The target is an acylphosphatase from Methanolobus.

Target sequence: MQDVNTNAEAHASATILVSGRVQGVYFRKFTVDNATELGLTGFAKNLPDGRVEVVAEGKRADIEKLLGLLGEGPSHAAVKDLDVNWSSYSGKFTDFRIHR

Starting minibinder sequence: SAEEYFLRAVEEAAERAKEILSDPKNAGASDEKIEMMFGNILEDFAEELSVKEFERHVRKNADLLDRITEELREIVRRLQ

Here is the predicted structure of the unmutated complex.
Amino acid sequence: MQDVNTNAEAHASATILVSGRVQGVYFRKFTVDNATELGLTGFAKNLPDGRVEVVAEGKRADIEKLLGLLGEGPSHAAVKDLDVNWSSYSGKFTDFRIHR
Amino acid sequence: SAEEYFLRAVEEAAERAKEILSDPKNAGASDEKIEMMFGNILEDFAEELSVKEFERHVRKNADLLDRITEELREIVRRLQ
Repeated sequence: MQDVNTNAEAHASATILVSGRVQGVYFRKFTVDNATELGLTGFAKNLPDGRVEVVAEGKRADIEKLLGLLGEGPSHAAVKDLDVNWSSYSGKFTDFRIHR
Repeated sequence: SAEEYFLRAVEEAAERAKEILSDPKNAGASDEKIEMMFGNILEDFAEELSVKEFERHVRKNADLLDRITEELREIVRRLQ
């Protein structure tokens, strides 16, 4: 059952660039709360260009759940795009926090 | 109360935003950038609220927040 372990329980990393009205609307805290509940590590950071950068590591299936939640966003956000770049799990994060 | 905490955060964020946006380097800043900057500052002062509480108070106080945002736009418009 290689595909099940590779797809569902494999650890991965994703860098997600979130565009839209996503700063100043509590998007980073929304991300941290949901990612923490999913057992993910990484961070959410406001970029100078108005996007939010999210780096999430953990089980691929849980990162995919986070992507669904980010697409919705908190109620005052208006997410226009998620640019997702998958990469190998690094294991360098110990929690999920807001990066200043 | 959570409302009192939120309103204090709004007052502090407004003062901080006025200080920052009075710098002439912000001449020409768009309305959207000004709103985003104020929102980011407010988040920092209101960081202890849950997402749900923050969103509720933003909605309840929309008129106040709009007035503050317009004051900030006026400050930027007066820069050279």

All structures and effects described here are computational predictions of the binding interface, not measurements.

The first design mutates the binder with E47R+V51I. In helix 2, E47 forms a salt bridge with target R100, while V51 in helix 3 rests against target Y26, K29 and F30. With both mutations in place, the binder is predicted to bind worse than the starting sequence, which remains the parent. R47 loses the salt bridge and hydrogen-bonds through its backbone to target K29, and I51 keeps only Y26. Charge reversal and poorer packing could each contribute.

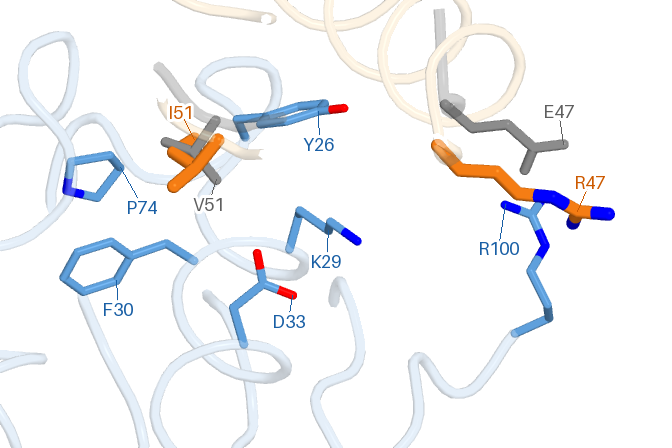
V51I+E47R near target Y26, K29, F30 and R100, with old side chains in gray, new ones in orange and target residues in blue. Throughout, dashed lines are the polar contacts of just the one model drawn; the description keeps to bonds found in a majority of the models.

Next is E48P+E55D. Loop residue E48 has no stable target contact, while E55 in helix 3 lies against target P74 and S75 and hydrogen-bonds to S75. The pair is predicted to strengthen binding and enters the parent sequence. D55 keeps the S75 bonds and trades P74 for target H76, which it both touches and bonds through its own backbone. Binder E43 and E47 gain hydrogen bonds to target G24 and Y26, respectively. The shorter acid may fit more closely, or proline, which makes no lasting contact, may stiffen the loop.

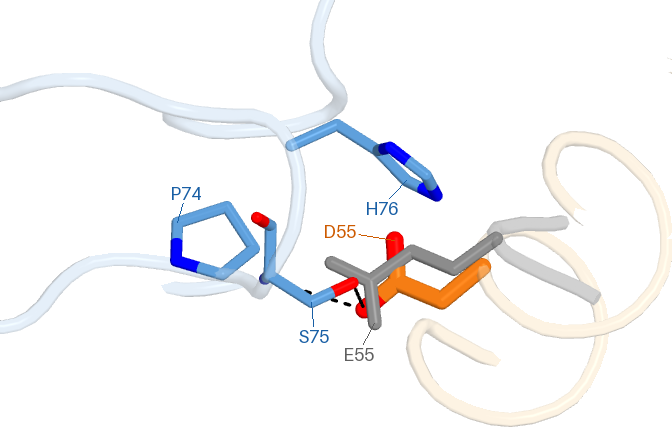
E55D beside target P74, S75 and H76.

N40H changes a helix 2 asparagine that hydrogen-bonds to target Q23, N46 and the G24 backbone. This design falls far below the parent sequence in predicted binding. No reliable bound arrangement emerges. A small amide can donate and accept hydrogen bonds in a tight space, and the bulkier ring probably cannot reproduce that geometry.

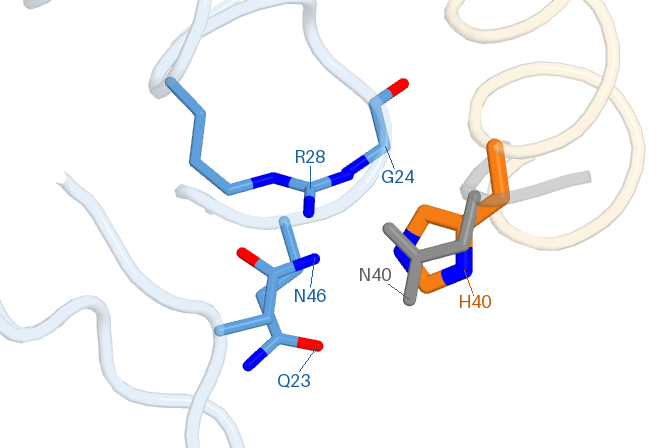
N40H near target Q23, G24, R28 and N46.

D55S replaces the aspartate that engages target S75 and H76. The swap is expected to leave a much weaker binder. S55 still hydrogen-bonds to both but loses the bond to the S75 backbone and the packing against H76. Binder E43 also loses its bond to target G24, although D44 gains a salt bridge with target R28. Serine seems too small to do the carboxylate's whole job.

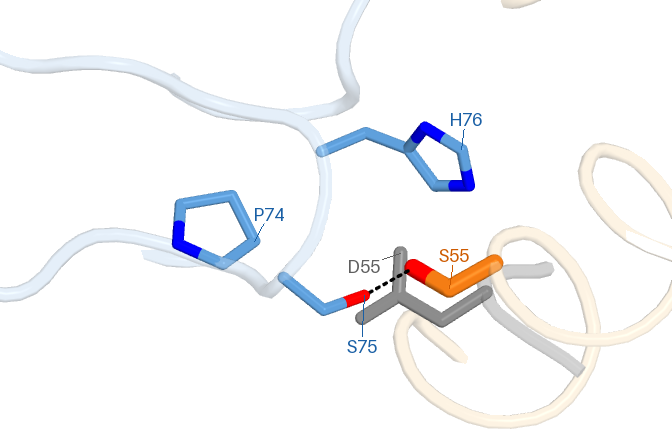
D55S beside target P74, S75 and H76.

V51I+R59K alters two helix 3 residues: V51, seated on target Y26, K29 and F30, and R59, which grazes target S75 and H76. The modelled complex is much less favorable. I51 leaves Y26 and reaches target D33, K59 leans on H76, and binder E43 loses contacts with target G24 and V25. The larger isoleucine may shift the binder, though the effect of lysine cannot be separated.

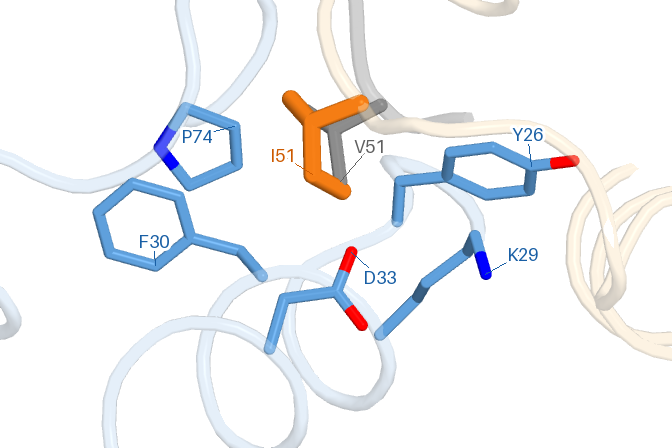
V51I among target Y26, K29, F30, D33 and P74.

E35K+E43P falls in helix 2. E35 forms a salt bridge with target R21. E43 hydrogen-bonds to the backbone of target G24, V25 and Y26 and pairs with target R28. With these mutations, predicted binding is far worse, and the binder has no dependable placement. Either could be responsible: lysine brings positive charge toward an arginine, and proline removes the carboxylate while probably distorting the helix.

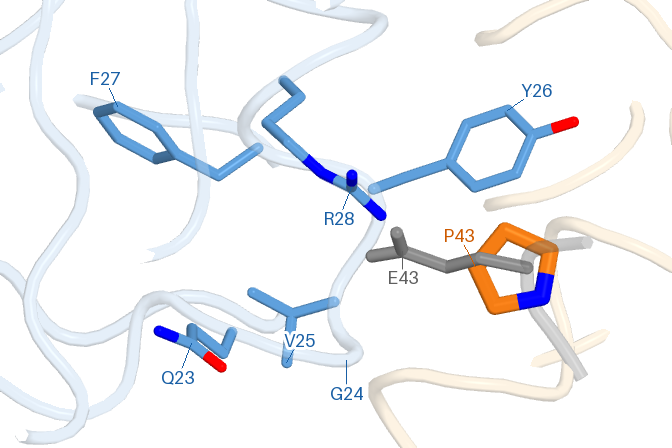
E43P, overlaid on the earlier design's pose, near target Q23 through R28.

G39S+E43W changes the same glutamate along with G39, a helix 2 residue that just brushes target G24. The pair is predicted to weaken binding greatly, and the docked position is again uncertain. Tryptophan cannot accept hydrogen bonds from the target loop's backbone as a carboxylate can, and serine may crowd the approach to that loop.

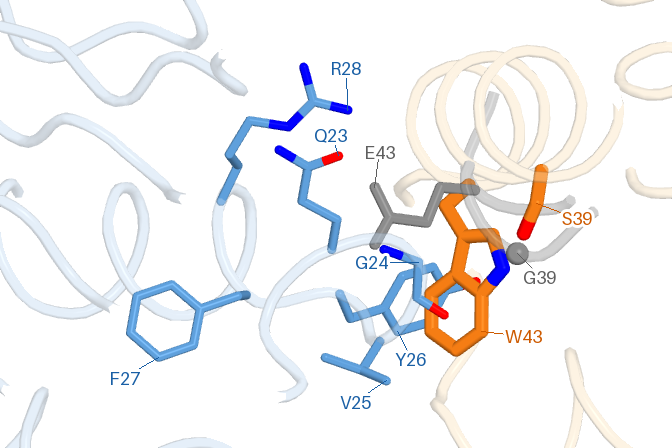
E43W+G39S near target Q23 through R28.

E35Y+E47Q replaces two acids: E35, paired with target R21, and E47, whose backbone now hydrogen-bonds to target Y26. This design underperforms the parent sequence in predicted binding. Y35 lies against R21 without a salt bridge, and Q47 keeps the backbone bond. Losing negative charge near the target's basic residues is a plausible cause.

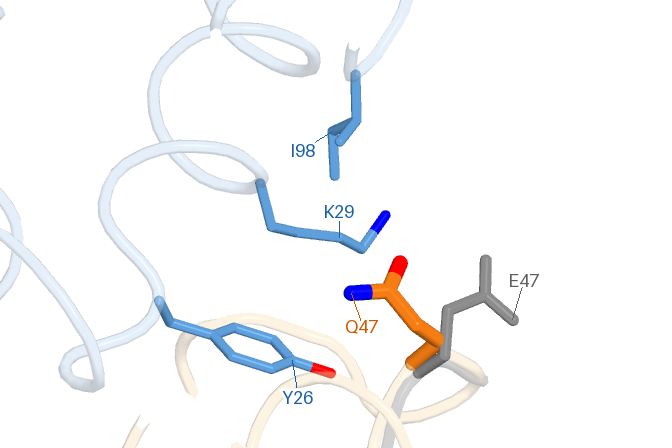
E47Q near target Y26, K29 and I98.

E12K+A62K places lysines in helices 1 and 3, at positions with no persistent target contact. The swap is expected to give a stronger binder, and both mutations join the parent sequence. Neither lysine engages the target, so the contacts do not explain the gain.

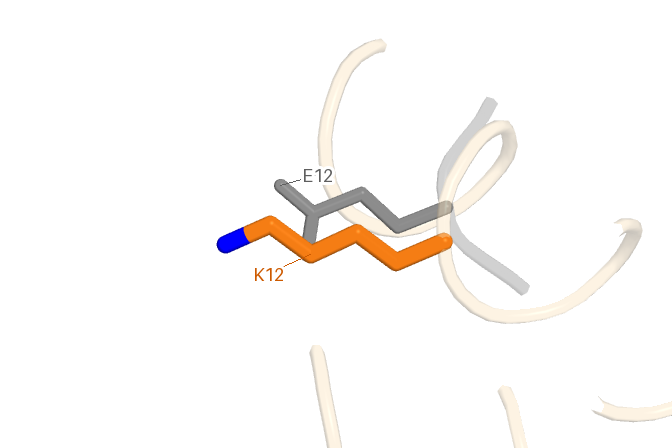
E12K, with no target residue close enough to draw.

G39H, on its own, alters the glycine that skims target G24. The complex is predicted to form much less readily. H39 presses against G24, but binder D55 loses its hydrogen bond to target H76 and binder V58 loses its packing there. The ring may act as a wedge that tilts helix 3 away.

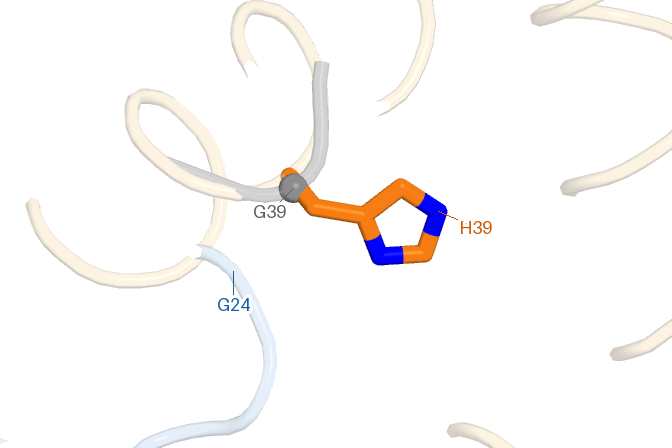
G39H beside target G24.

E47T changes the residue whose backbone bonds to target Y26. With it in place, modelled binding is far worse. T47 keeps only a glancing contact with Y26. Threonine's branching suits helices poorly and may displace the backbone. It also removes the negative charge, as arginine and glutamine did in their paired designs.

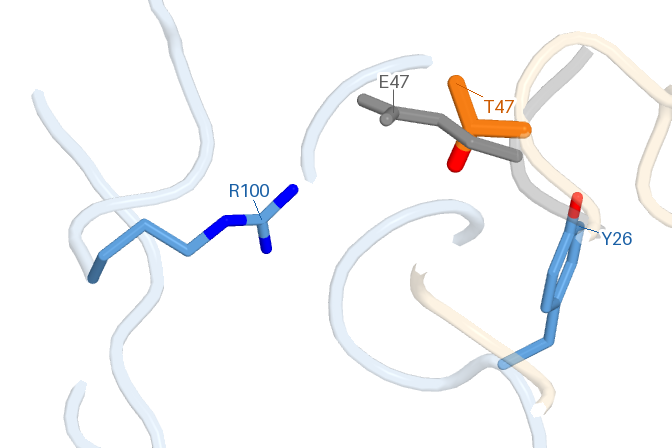
E47T near target Y26 and R100.

H57G removes a helix 3 side chain that has no regular contact with the target. It is predicted to strengthen binding and is carried into the parent sequence. G57 makes no stable contact either. A small adjustment of the helix is conceivable, but the contacts offer no explanation.

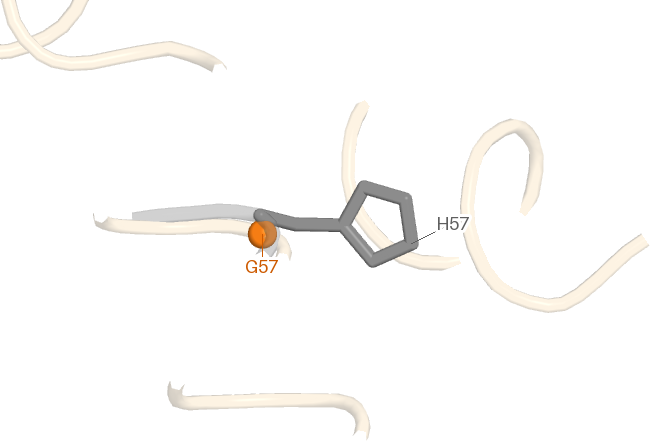
H57G, with no target residue close enough to draw.

V51A+R59E changes the valine on target Y26, K29 and F30 and the arginine at the edge of target H76. This design trails the parent sequence by a wide margin in predicted binding. A51 gives up that packing for a backbone hydrogen bond to target D33, while E59 stays marginal. Binder E43 loses its bond to target G24, and D44 its salt bridge with target R100. Alanine probably underfills the patch, although the charge reversal may also matter.

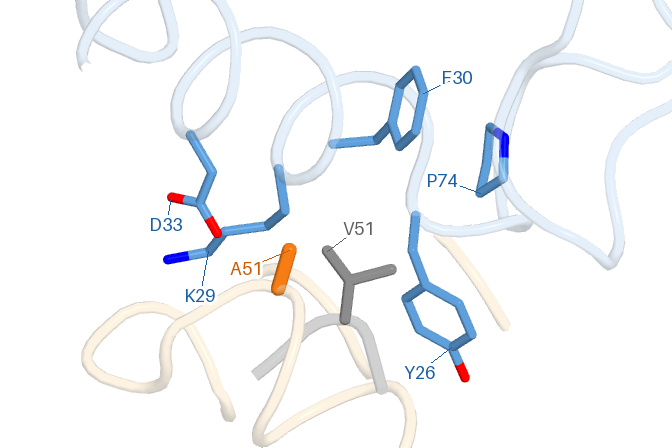
V51A among target Y26, K29, F30, D33 and P74.

V51Y alone replaces the valine on that same patch. The swap is expected to leave a far weaker binder. Y51 spreads across target Y26, F30, D33 and P74, but binder N40 and E43 lose bonds to target Q23 and G24, and E47's backbone bond moves from target Y26 to K29. The large ring appears to gain local contact by pulling helix 2 out of alignment.

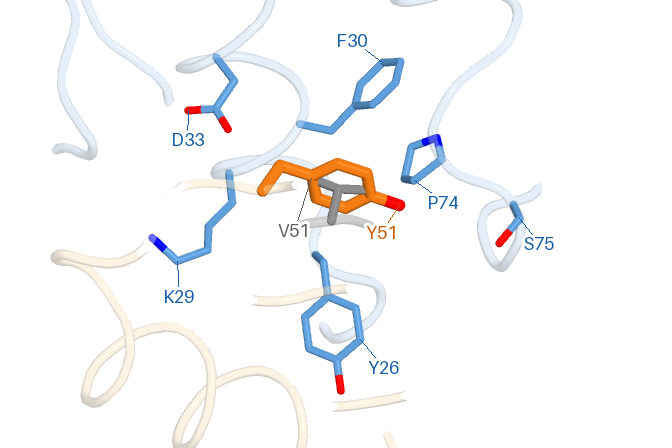
V51Y among target Y26, K29, F30, D33, P74 and S75.

D44S+L49Y replaces D44 in helix 2, which pairs with target R100, and loop residue L49, whose backbone bonds to target Y26. The computed complex is much less favorable. S44 has no lasting target contact, while Y49 preserves the backbone bond. The missing salt bridge is the visible loss, though tyrosine may carry its own cost.

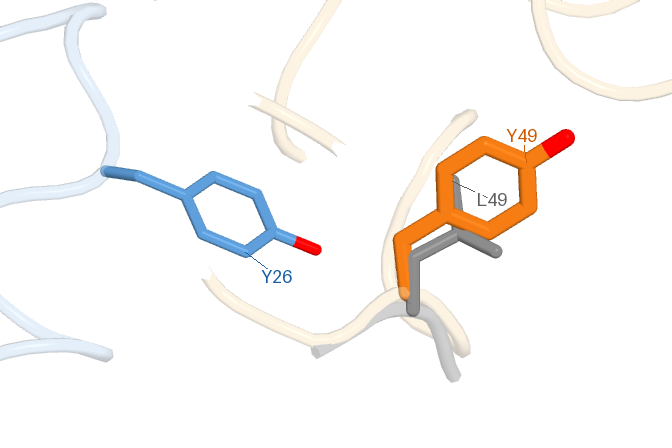
L49Y beside target Y26.

N40S+L49W changes the asparagine bonded to target Q23, G24 and N46, together with the leucine bonded to target Y26. With both in place, predicted binding is far worse, and no trustworthy complex emerges. Serine is probably too short to span the network, which, alongside N40H, suggests a need for asparagine's particular shape. Tryptophan could also disturb the loop.

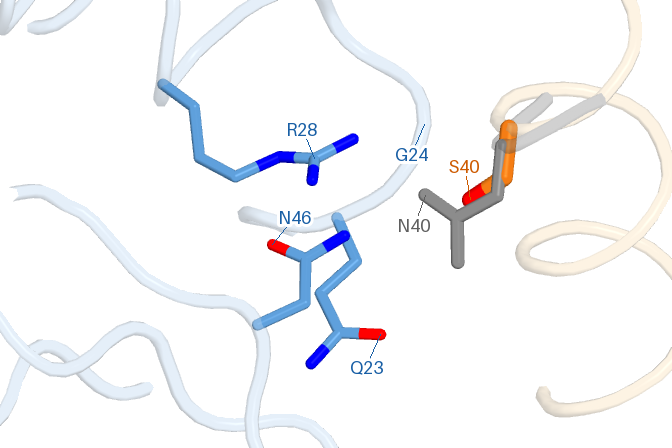
N40S near target Q23, G24, R28 and N46.

F54V alters the helix 3 ring that rests on target V25 and Y26. It is predicted to weaken binding sharply. V54 reaches only Y26, binder E43 loses its bonds to target G24 and V25, and binder E35 separates from target R21. Phenylalanine likely both covers this hydrophobic spot and steadies the neighboring polar contacts.

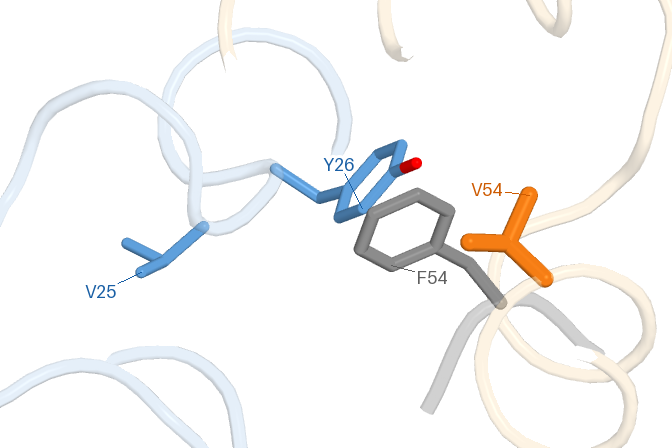
F54V against target V25 and Y26.

M36V+F54I changes that ring along with M36, which lies against target Q23 from helix 2. This design falls well short of the parent sequence in predicted binding. V36 retains Q23, but I54 misses target V25. Binder E43 loses its bond to target G24, and A46 and E47 lose theirs to target Y26, while E47 and L49 bond to target K29. The resemblance to F54V points to the missing ring, without clearing M36V.

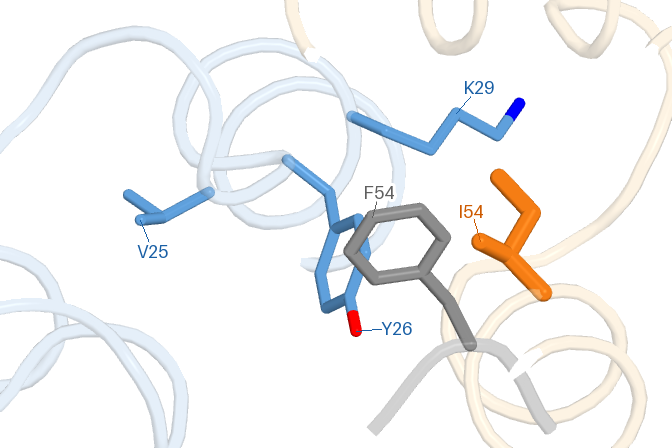
F54I near target V25, Y26 and K29.

S50G+D55Q replaces a loop serine lightly touching target Y26 and the aspartate bonded to target S75 and H76. The swap is expected to give a much weaker binder. G50 remains peripheral, and Q55 only grazes target P74, S75 and H76, without the hydrogen bonds. A longer, neutral side chain seems a poor match here, and glycine may also loosen the loop.

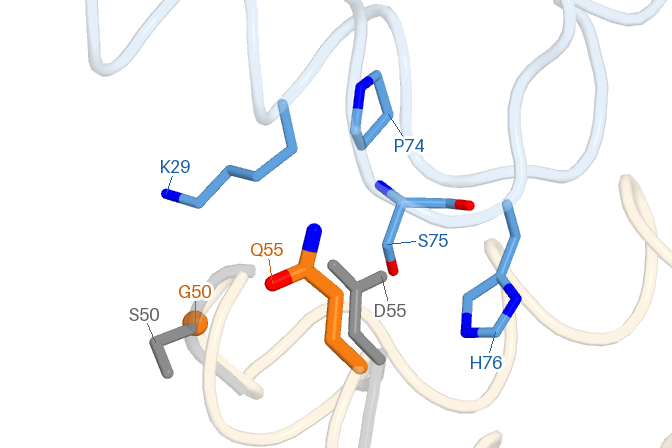
D55Q+S50G near target K29, P74, S75 and H76.

The best design carries E12K+E48P+E55D+H57G+A62K. It is predicted to bind far better than the starting sequence, with a confidently modelled interface.

Final sequence: SAEEYFLRAVEKAAERAKEILSDPKNAGASDEKIEMMFGNILEDFAEPLSVKEFDRGVRKNKDLLDRITEELREIVRRLQ

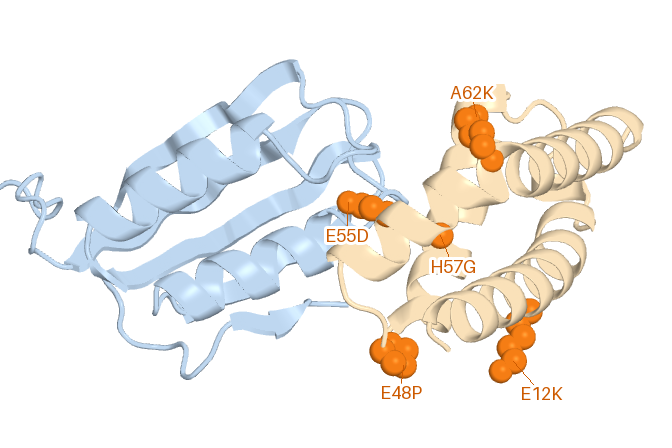
The final complex, with the target in pale blue, the binder in pale orange and side chains that differ from the start as orange spheres.

The predictions favor a binder fitted closely to the target loop from Q23 to Y26. Binder E43 supplies a carboxylate for the loop's backbone and R28, N40 supplies a compact amide for Q23, G24 and N46, and G39 leaves room for the approach. The backbone at binder positions 46, 47 and 49 bonds to target Y26, with glutamate preferred at 47. Acids at 35 and 44 meet target R21 and R100, although each was changed only alongside another mutation.

From helix 3, the predictions favor a modest hydrophobic valine at 51 for target Y26, K29 and F30, an aromatic ring at 54 for target V25 and Y26, and a short acid at 55 for target S75 and H76, supported by V58. They disfavor bulk at 39, 40 and 51, smaller side chains at 54 and 55 than phenylalanine and aspartate, and removal of the interface acids. Extra contact at one position is a poor trade in these models when it disrupts the hydrogen bonds around it.